Scientist: One tryptophan stands out on this target: a large aromatic side chain in a loop, with acidic residues on the helices nearby. The target is a pyrin domain-containing protein from the lizard Podarcis muralis, and the binder is a nanobody. What are we working from?

Colleague: From computation only: the structures and the verdicts on binding are a model's predictions, and nothing here has been measured. Residues are numbered straight along each chain, not by an antibody scheme.

Target sequence: MEKTIADCLMSTLENLWEDELKRFKLKLNEFPLREGYDNIPLGTLEKADAVDLSHHLLSFYLEDYAVQVTAEVLRAINCRNEAQRLLVLTGKE
Starting nanobody: QVQLVESGGGLVQPGRSLRLSCAASGYNFSYLFMAWYRQAPGKQRELVASIKSDGSARYADSVKGRFTISRDNGKNTVYLQMNSLKPEDTAVYYCNVYGRDYWGQGTQVTVSS

Modelled complex:
Amino acid sequence: MEKTIADCLMSTLENLWEDELKRFKLKLNEFPLREGYDNIPLGTLEKADAVDLSHHLLSFYLEDYAVQVTAEVLRAINCRNEAQRLLVLTGKE
Amino acid sequence: QVQLVESGGGLVQPGRSLRLSCAASGYNFSYLFMAWYRQAPGKQRELVASIKSDGSARYADSVKGRFTISRDNGKNTVYLQMNSLKPEDTAVYYCNVYGRDYWGQGTQVTVSS
């Protein structure tokens, strides 16, 4: 079975404790983005599990930018191992 | 999809030890965030220990210092070493991917004189 960008995002976010996932959501909501992109509303993020988040990231930011944003947010909340793992899995080191 | 099979439960006297095993099959076991849960009769299932892919682990307060979660990625297996067992540790023990809501049969641990 082929591993998609969505699968990589989902597995990475599933590798966070609940407190880390909460910090991820808060940081993602405020994260500075390229012109032309909107932040995901906090109300949407608060209810999302890792599956929901992976889909929201792809819907809002598309594949390559979703990976970049996810990795940058993970680093910002001191989940550096998870950020590096995502970049390795997706070939975007 | 990951398939998980728990084993190693049994009847033991207080103060003794047991080692539970969770055999996993499926892609990328080494990247999975794994956990052990337990459910005593009449109580809700509770998280006992969890271990990230990099080996970082957390424990419920009730088991700290007595239980150790570990993983062997070469054998696709997660372990729960349970030392100094108490009657209050009696429960069905389940392994799972952390946060996932699908449960197998588990393995019964009974700590009784």
């Amino acid at each position: 079975m082929e591993k998609t960008i969505a699968d990589c995002l989902m597995s990475t976010l599933e590798n966070l404790w609940e407190d880390e996932l909460k910090r991820f959501k808060l940081k993602l909501n405020e994260f500075p983005l390229r012109e032309g992109y909107d932040n995901i509303p906090l109300g949407t993020l608060e209810k999302a599990d890792a599956v929901d988040l992976s889909h929201h990231l792809l819907s809002f930011y598309l594949e390559d930018y979703a990976v970049q944003v996810t990795a940058e947010v993970l680093r910002a909340i001191n989940c550096r191992n998870e950020a590096q793992r995502l970049l390795v899995l997706t070939g975007k080191e | 999809q990951v398939q998980l099979v728990e084993s190693g439960g049994g009847l033991v006297q207080p103060g003794r030890s047991l080692r539970l095993s969770c055999a996993a099959s499926g892609y990328n076991f080494s990247y999975l965030f794994m956990a052990w849960y337990r459910q005593a009769p009449g109580k809700q299932r509770e998280l006992v220990a969890s271990i990230k892919s990099d080996g970082s682990a957390r424990y419920a307060d009730s088991v700290k210092g007595r239980f150790t979660i570990s993983r062997d990625n070469g054998k696709n297996t997660v372990y729960l070493q349970m030392n100094s067992l108490k009657p209050e540790d009696t429960a069905v023990y389940y392994c799972n991917v952390y946060g996932r809501d699908y449960w197998g049969q588990g393995t019964q641990v009974t700590v009784s004189s």

Scientist: So the tryptophan is W17. What holds it in the starting model?

Colleague: Four binder residues. Y98 in CDR3 and F33 in CDR1 pack against it, S50 in CDR2 hydrogen-bonds to it, and R58 in CDR2 packs on it while forming a salt bridge with target D19. K52 in CDR2 also packs there and pairs with E20 and E82. That design is the first parent.

Scientist: Start with D54L. Binder D54, in CDR2, hydrogen-bonds to N81 on a target helix. What does leucine do?

Colleague: It is predicted to destabilize the complex, so the parent stays. The model finds no settled position for L54. Leucine's side chain cannot hydrogen-bond, so losing the link to polar N81 is a likely reason.

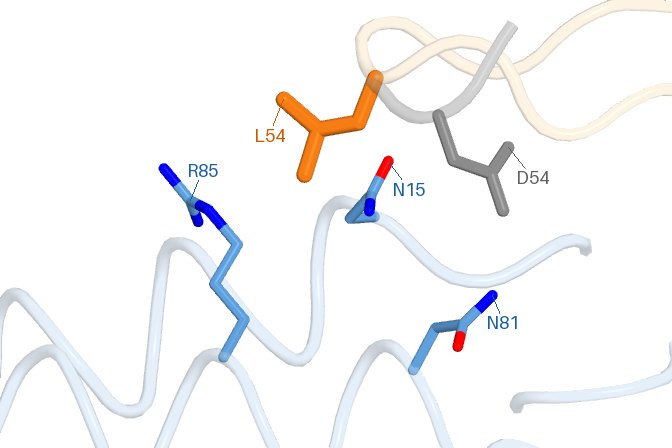
Close-up of D54L, with the old side chain in gray, the new one in orange and target residues N15, N81 and R85 in blue. Here and below, any dashes link polar atoms that lie close in one sampled model; the discussion ignores those that don't recur across predictions.

Scientist: The next round has two CDR2 replacements, S53L and R58E. S53 hydrogen-bonds to N15; R58 packs on W17 and pairs with D19.

Colleague: The double variant is a poorer predicted binder, and the parent is kept. Neither new side chain is placed reliably. E58 would bring a negative charge towards negative D19, which probably hurts, but this round cannot divide the blame between the two.

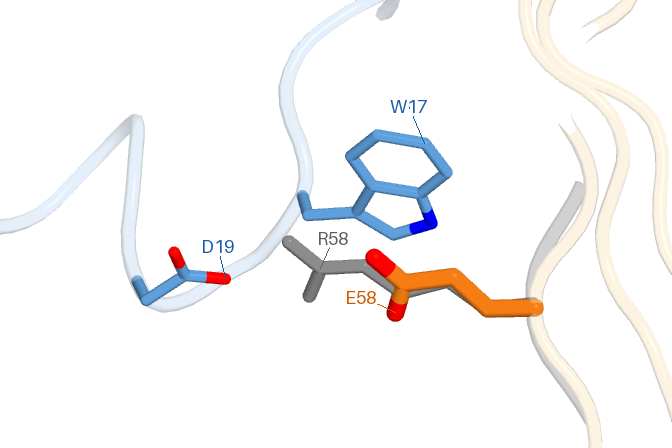
Close-up of R58E from the double variant, laid onto the earlier design's pose, with target residues W17 and D19.

Scientist: Another CDR2 pair: S50G and K52H. S50 gives a hydrogen bond to W17, and K52 packs on W17 while pairing with E20 and E82.

Colleague: Predicted binding is weaker, and the parent doesn't change. The model commits to no contacts for G50 or H52. Glycine has no side chain to replace serine's bond, and histidine is a less dependable positive charge than lysine. Either could matter; they were only tried together.

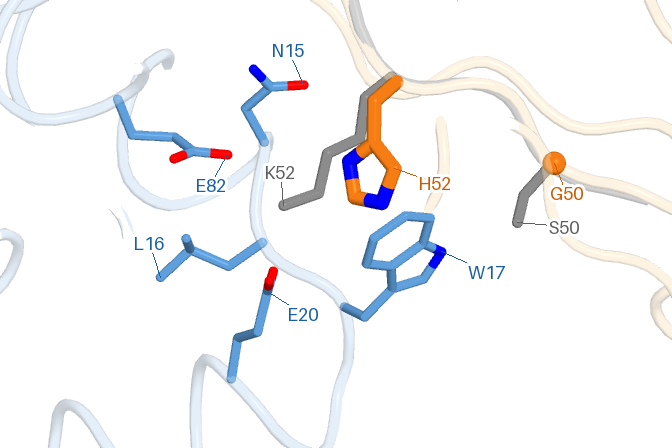
Close-up of K52H and S50G, laid onto the earlier design's pose, with target residues N15, L16, W17, E20 and E82.

Scientist: Now CDR1. Y31 packs on R85 and L89, both on a target helix. What about Y31R?

Colleague: That replacement is expected to hurt, so Y31 remains. R31 has no trustworthy placement. Putting a positive charge near R85, which is also positive, is a plausible cause.

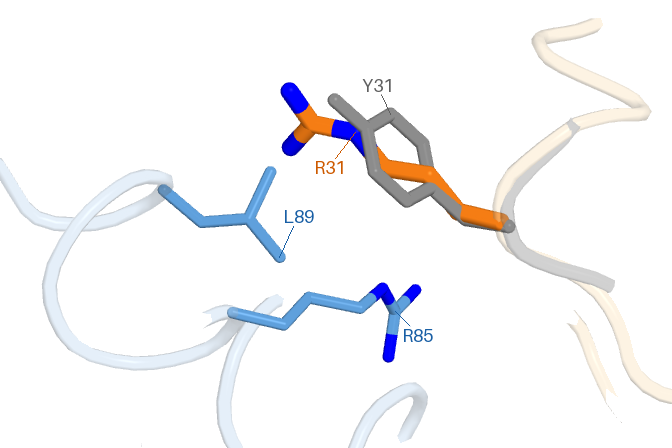
Close-up of Y31R, laid onto the earlier design's pose, with target residues R85 and L89.

Scientist: And F33R? F33 packs on N15, L16 and W17.

Colleague: It is predicted to bind more weakly, and F33 stays in the parent. Where R33 would sit is unclear. A charged chain is probably a poor substitute for a greasy one beside L16 and W17.

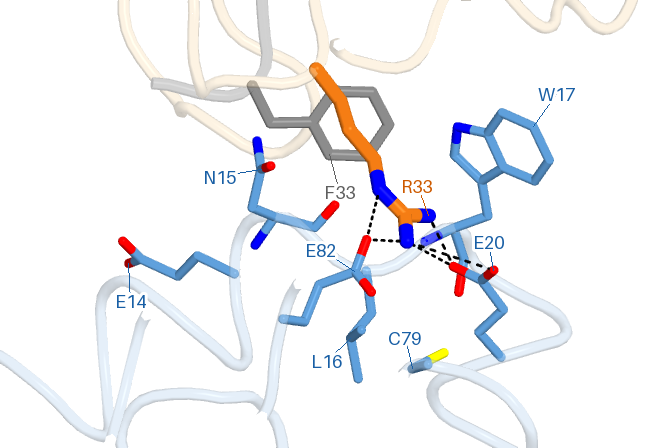
Close-up of F33R, with target residues including N15, L16, W17, E20 and E82.

Scientist: Between those two sits L32, which makes only slight contact with N15. Try L32K.

Colleague: The model expects this one to hurt as well, and the parent is unchanged. K32 cannot be placed with any certainty. L32 touched so little of the target that the contacts don't explain the loss.

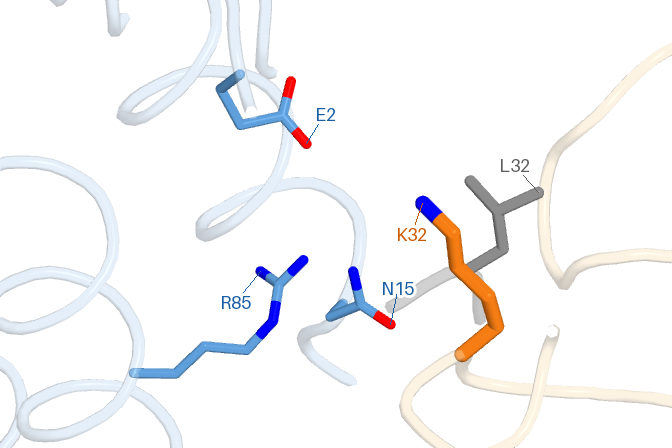
Close-up of L32K, with target residues E2, N15 and R85.

Scientist: Back to position 33, with F33M. The old phenylalanine still packs on N15, L16 and W17.

Colleague: This replacement is predicted to stabilize the complex, so M33 enters the parent. M33 keeps all three packing contacts, and its backbone adds a hydrogen bond to N15. Methionine is greasy like phenylalanine but more flexible, which may let it settle better here.

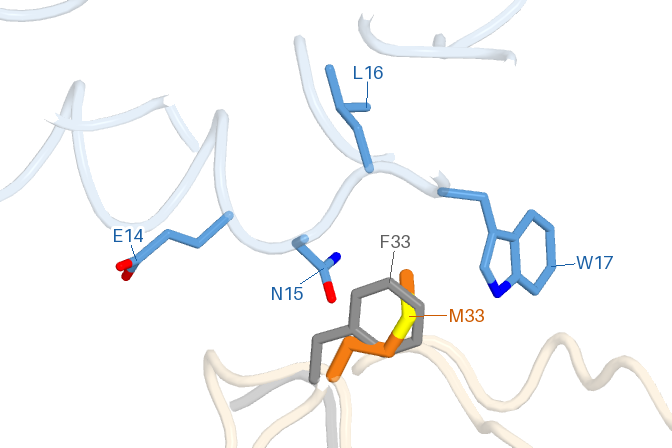
Close-up of F33M, with target residues E14, N15, L16 and W17.

Scientist: On to CDR3, with R100K. R100 lies at the edge of contact with E14, a helix residue.

Colleague: Predicted binding is stronger, and K100 joins the parent. Its own contact with E14 stays just as slight, and the positive charge is kept. The changes are elsewhere: Y31's backbone now hydrogen-bonds to N15, K52's side chain bonds to N15's backbone, and M33's backbone bond to N15 disappears. Why this swap would cause them is not evident from the contacts.

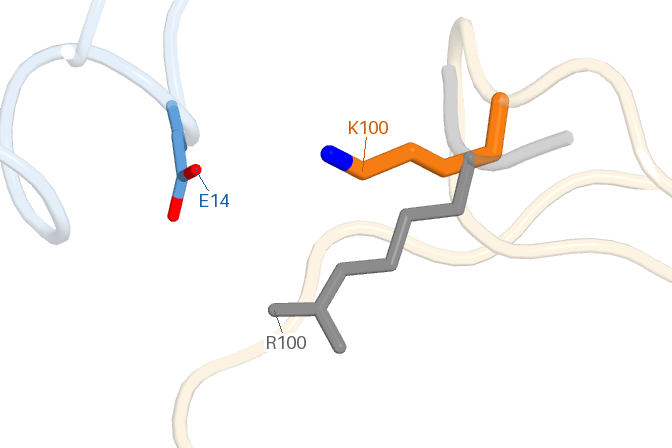
Close-up of R100K, with target residue E14.

Scientist: N28Q, in CDR1, lengthens a polar side chain. N28 has no lasting contact with the target.

Colleague: It makes essentially no difference to predicted binding, so N28 is retained. Q28 just reaches K3, in a target loop. One glancing polar contact is probably worth little.

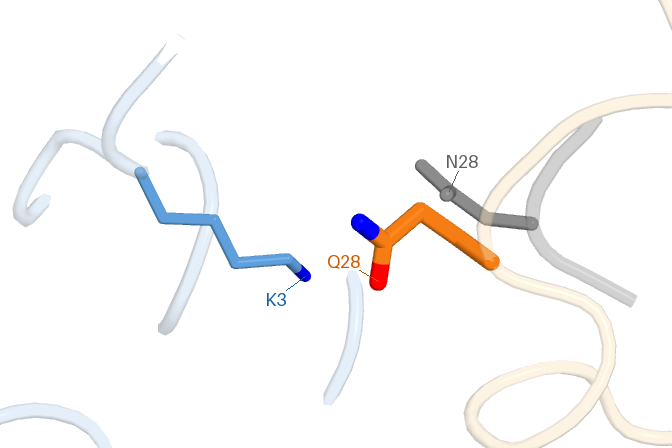
Close-up of N28Q, with target residue K3.

Scientist: R58 again, alone this time: R58D. The arginine packs on W17 and pairs with D19.

Colleague: This variant is a much poorer predicted binder, and R58 stays. D58 gets no clear position. Facing D19 with another negative charge likely replaces attraction with repulsion. Here the loss belongs to position 58 alone, which the earlier double variant could not show.

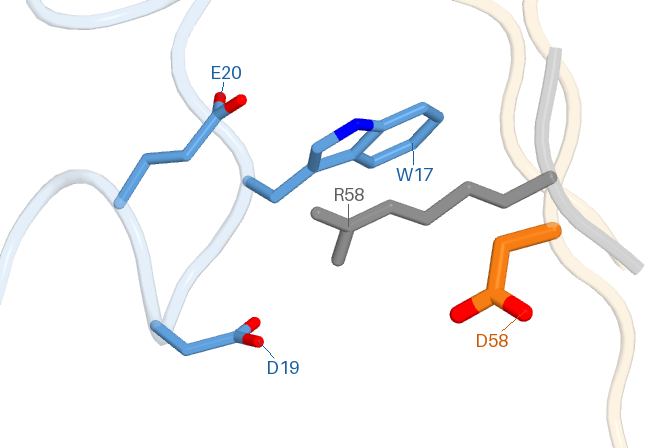
Close-up of R58D, with target residues W17, D19 and E20.

Scientist: Next door is A57, which grazes W17. What does A57S do?

Colleague: Predicted binding is about level, so A57 is kept. S57 grazes W17 just as alanine did. The added hydroxyl finds no new partner in the model, which fits the flat result.

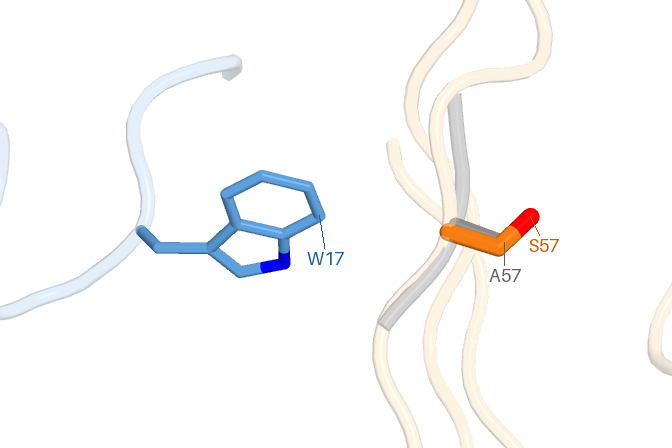
Close-up of A57S, with target residue W17.

Scientist: Two replacements together: Y31W in CDR1 and S53A in CDR2. In the current parent, Y31 packs on K3 and R85, and its backbone bonds to N15. S53 bonds to N15 through both backbone and side chain.

Colleague: The pair is predicted to bind more tightly, and both replacements go into the parent. W31 packs on K3 and L89 and keeps its backbone bond to N15. A53 keeps only the backbone bond. Tryptophan's larger aromatic surface may help against L89, but the pair was never split, so neither change can claim the gain.

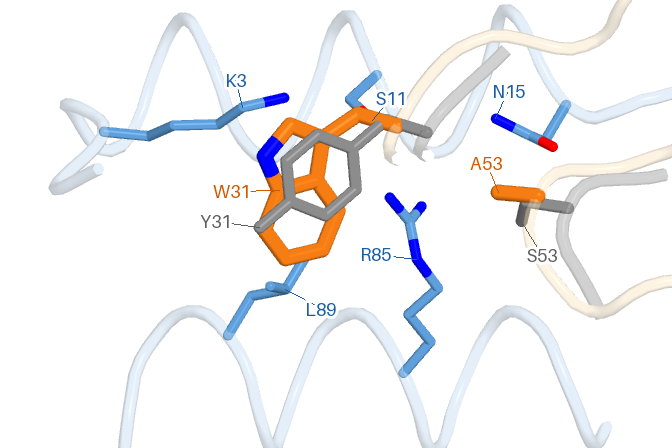
Close-up of Y31W and S53A, with target residues K3, S11, N15, R85 and L89.

Scientist: R58H would keep a ring near W17. R58 still packs there and pairs with D19.

Colleague: It is predicted to destabilize the complex severely, and the parent keeps R58. H58 does pack on W17, and S56 now joins it, but the salt bridge with D19 is gone and K52 no longer packs on N15. Packing alone seems not to be enough; the firm positive charge appears to matter.

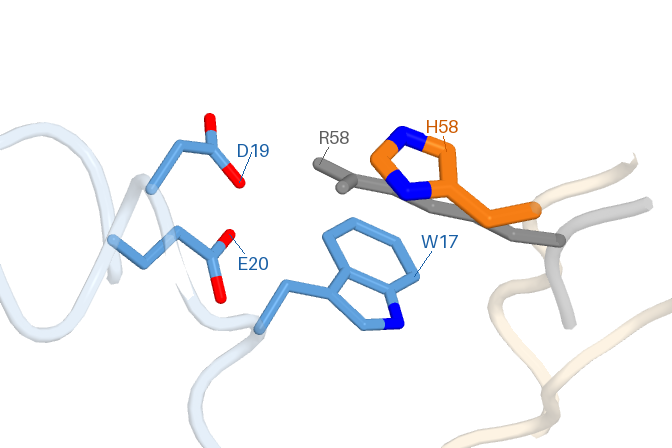
Close-up of R58H, with target residues W17, D19 and E20.

Scientist: M33I swaps one greasy side chain for another of similar size. M33 packs on N15, L16 and W17.

Colleague: Yet predicted binding is far weaker, and M33 stays. I33 holds the same three contacts and even adds a backbone bond to N15. What goes missing is K52's contact with N15, both the packing and the hydrogen bond. Isoleucine is branched and stiffer than methionine, so it may fit less well, though its own contacts don't show that.

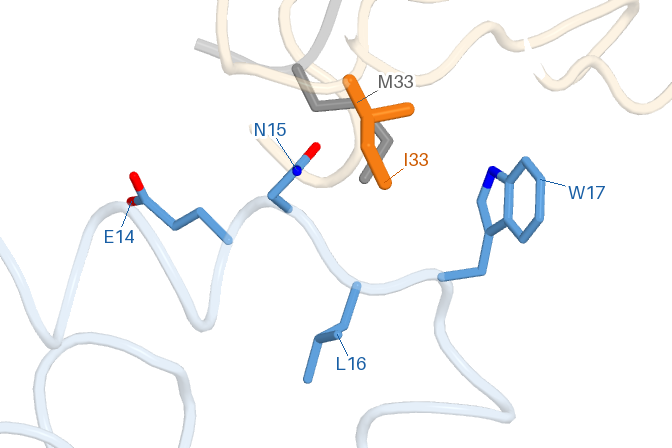
Close-up of M33I, with target residues E14, N15, L16 and W17.

Scientist: S50N keeps a polar group where S50 hydrogen-bonds to W17.

Colleague: It is expected to hurt, so serine remains. N50 packs on W17 but loses the hydrogen bond. Y98 gives up its packing on W17 and trades a bond to E18's backbone for one to E18's side chain, while K52 loses its bond to N15's backbone. The larger asparagine may be crowding its neighbours.

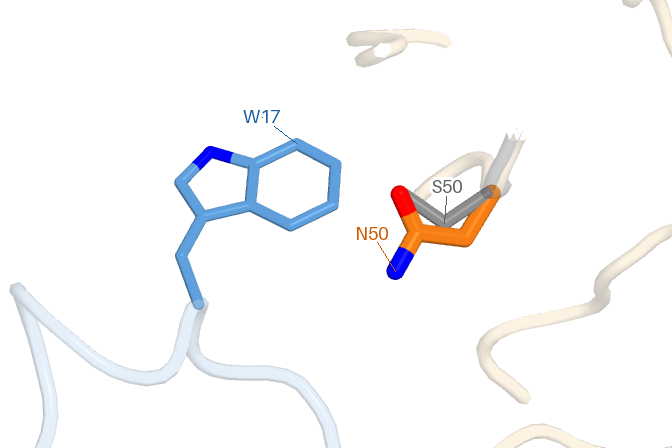
Close-up of S50N, with target residue W17.

Scientist: Then S50P with Y98W. S50 bonds to W17; Y98 packs on W17 and bonds to E18's backbone.

Colleague: Together they make a far poorer predicted binder, and the parent stands. P50 packs on W17 without the hydrogen bond. W98 leaves W17 and E18, keeping only a faint contact with E14, and K52 again loses its bond to N15's backbone. Proline's side chain cannot hydrogen-bond, which may contribute, but the two effects can't be separated.

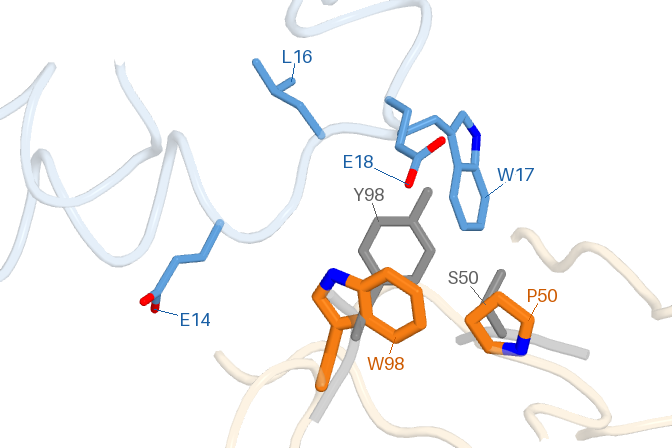
Close-up of S50P and Y98W, with target residues E14, L16, W17 and E18.

Scientist: One more at position 57: A57T. As before, A57 only grazes W17.

Colleague: A57T is a better predicted binder, and T57 goes into the parent. Its own touch on W17 is as light as before. Elsewhere, Y27 now packs on M1 and W31's backbone adds a bond to S11. Serine also brought a hydroxyl, with no gain, so threonine's extra methyl may be what counts, though the contacts don't show how.

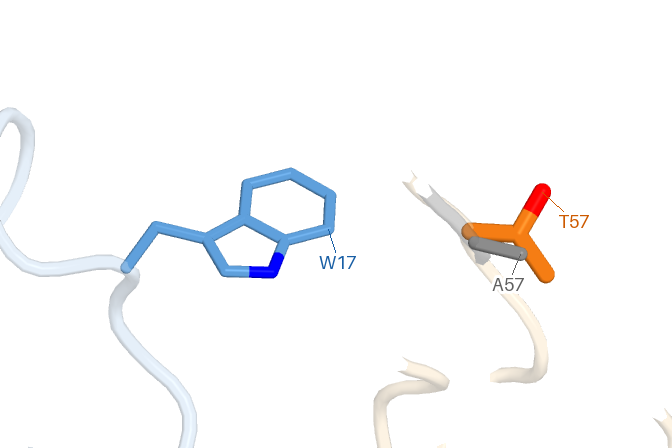
Close-up of A57T, with target residue W17.

Scientist: Which design finishes as the overall best?

Colleague: That last one. It carries Y31W, F33M, S53A, A57T and R100K, and is predicted to bind far more tightly than the start.

Final nanobody: QVQLVESGGGLVQPGRSLRLSCAASGYNFSWLMMAWYRQAPGKQRELVASIKADGSTRYADSVKGRFTISRDNGKNTVYLQMNSLKPEDTAVYYCNVYGKDYWGQGTQVTVSS

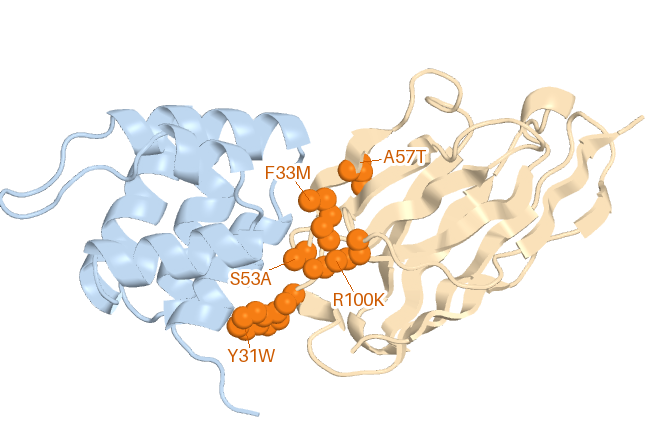
The whole final complex, with the target in pale blue, the binder in pale orange and the side chains that differ from the start as orange spheres.

Scientist: What, then, does this target want from a binder?

Colleague: The predictions favor a close grip on W17 with positive charge around it. Position 58 gives the clearest lesson: keep arginine, which packs on W17 and pairs with D19. Acidic residues fail there, and histidine fails even though it still packs.

K52 spans W17, N15, E20 and E82, so a long, positive side chain looks right, though its only replacement came alongside another. At position 50, favor small, polar serine; asparagine alone does worse, and glycine and proline failed only in company. Keep Y98 on W17 and E18's backbone, with the caution that Y98W was never tested alone.

Scientist: And CDR1?

Colleague: Position 33 wants a greasy, flexible side chain: methionine beats phenylalanine, while arginine and isoleucine lose. Position 31 favors an uncharged aromatic near K3 and L89. Arginine does worse, and tryptophan's gain is shared with S53A. That pair also suggests the serine hydroxyl at 53 is dispensable.

At position 100, lysine is favored over arginine, and in the final model it forms a salt bridge with E14. Threonine is favored at 57, for reasons still unclear. D54 is an open question: leucine hurts, yet in the final model the aspartate sits close to E82, a like charge. Above all, avoid negative charge near D19 and extra positive charge near R85.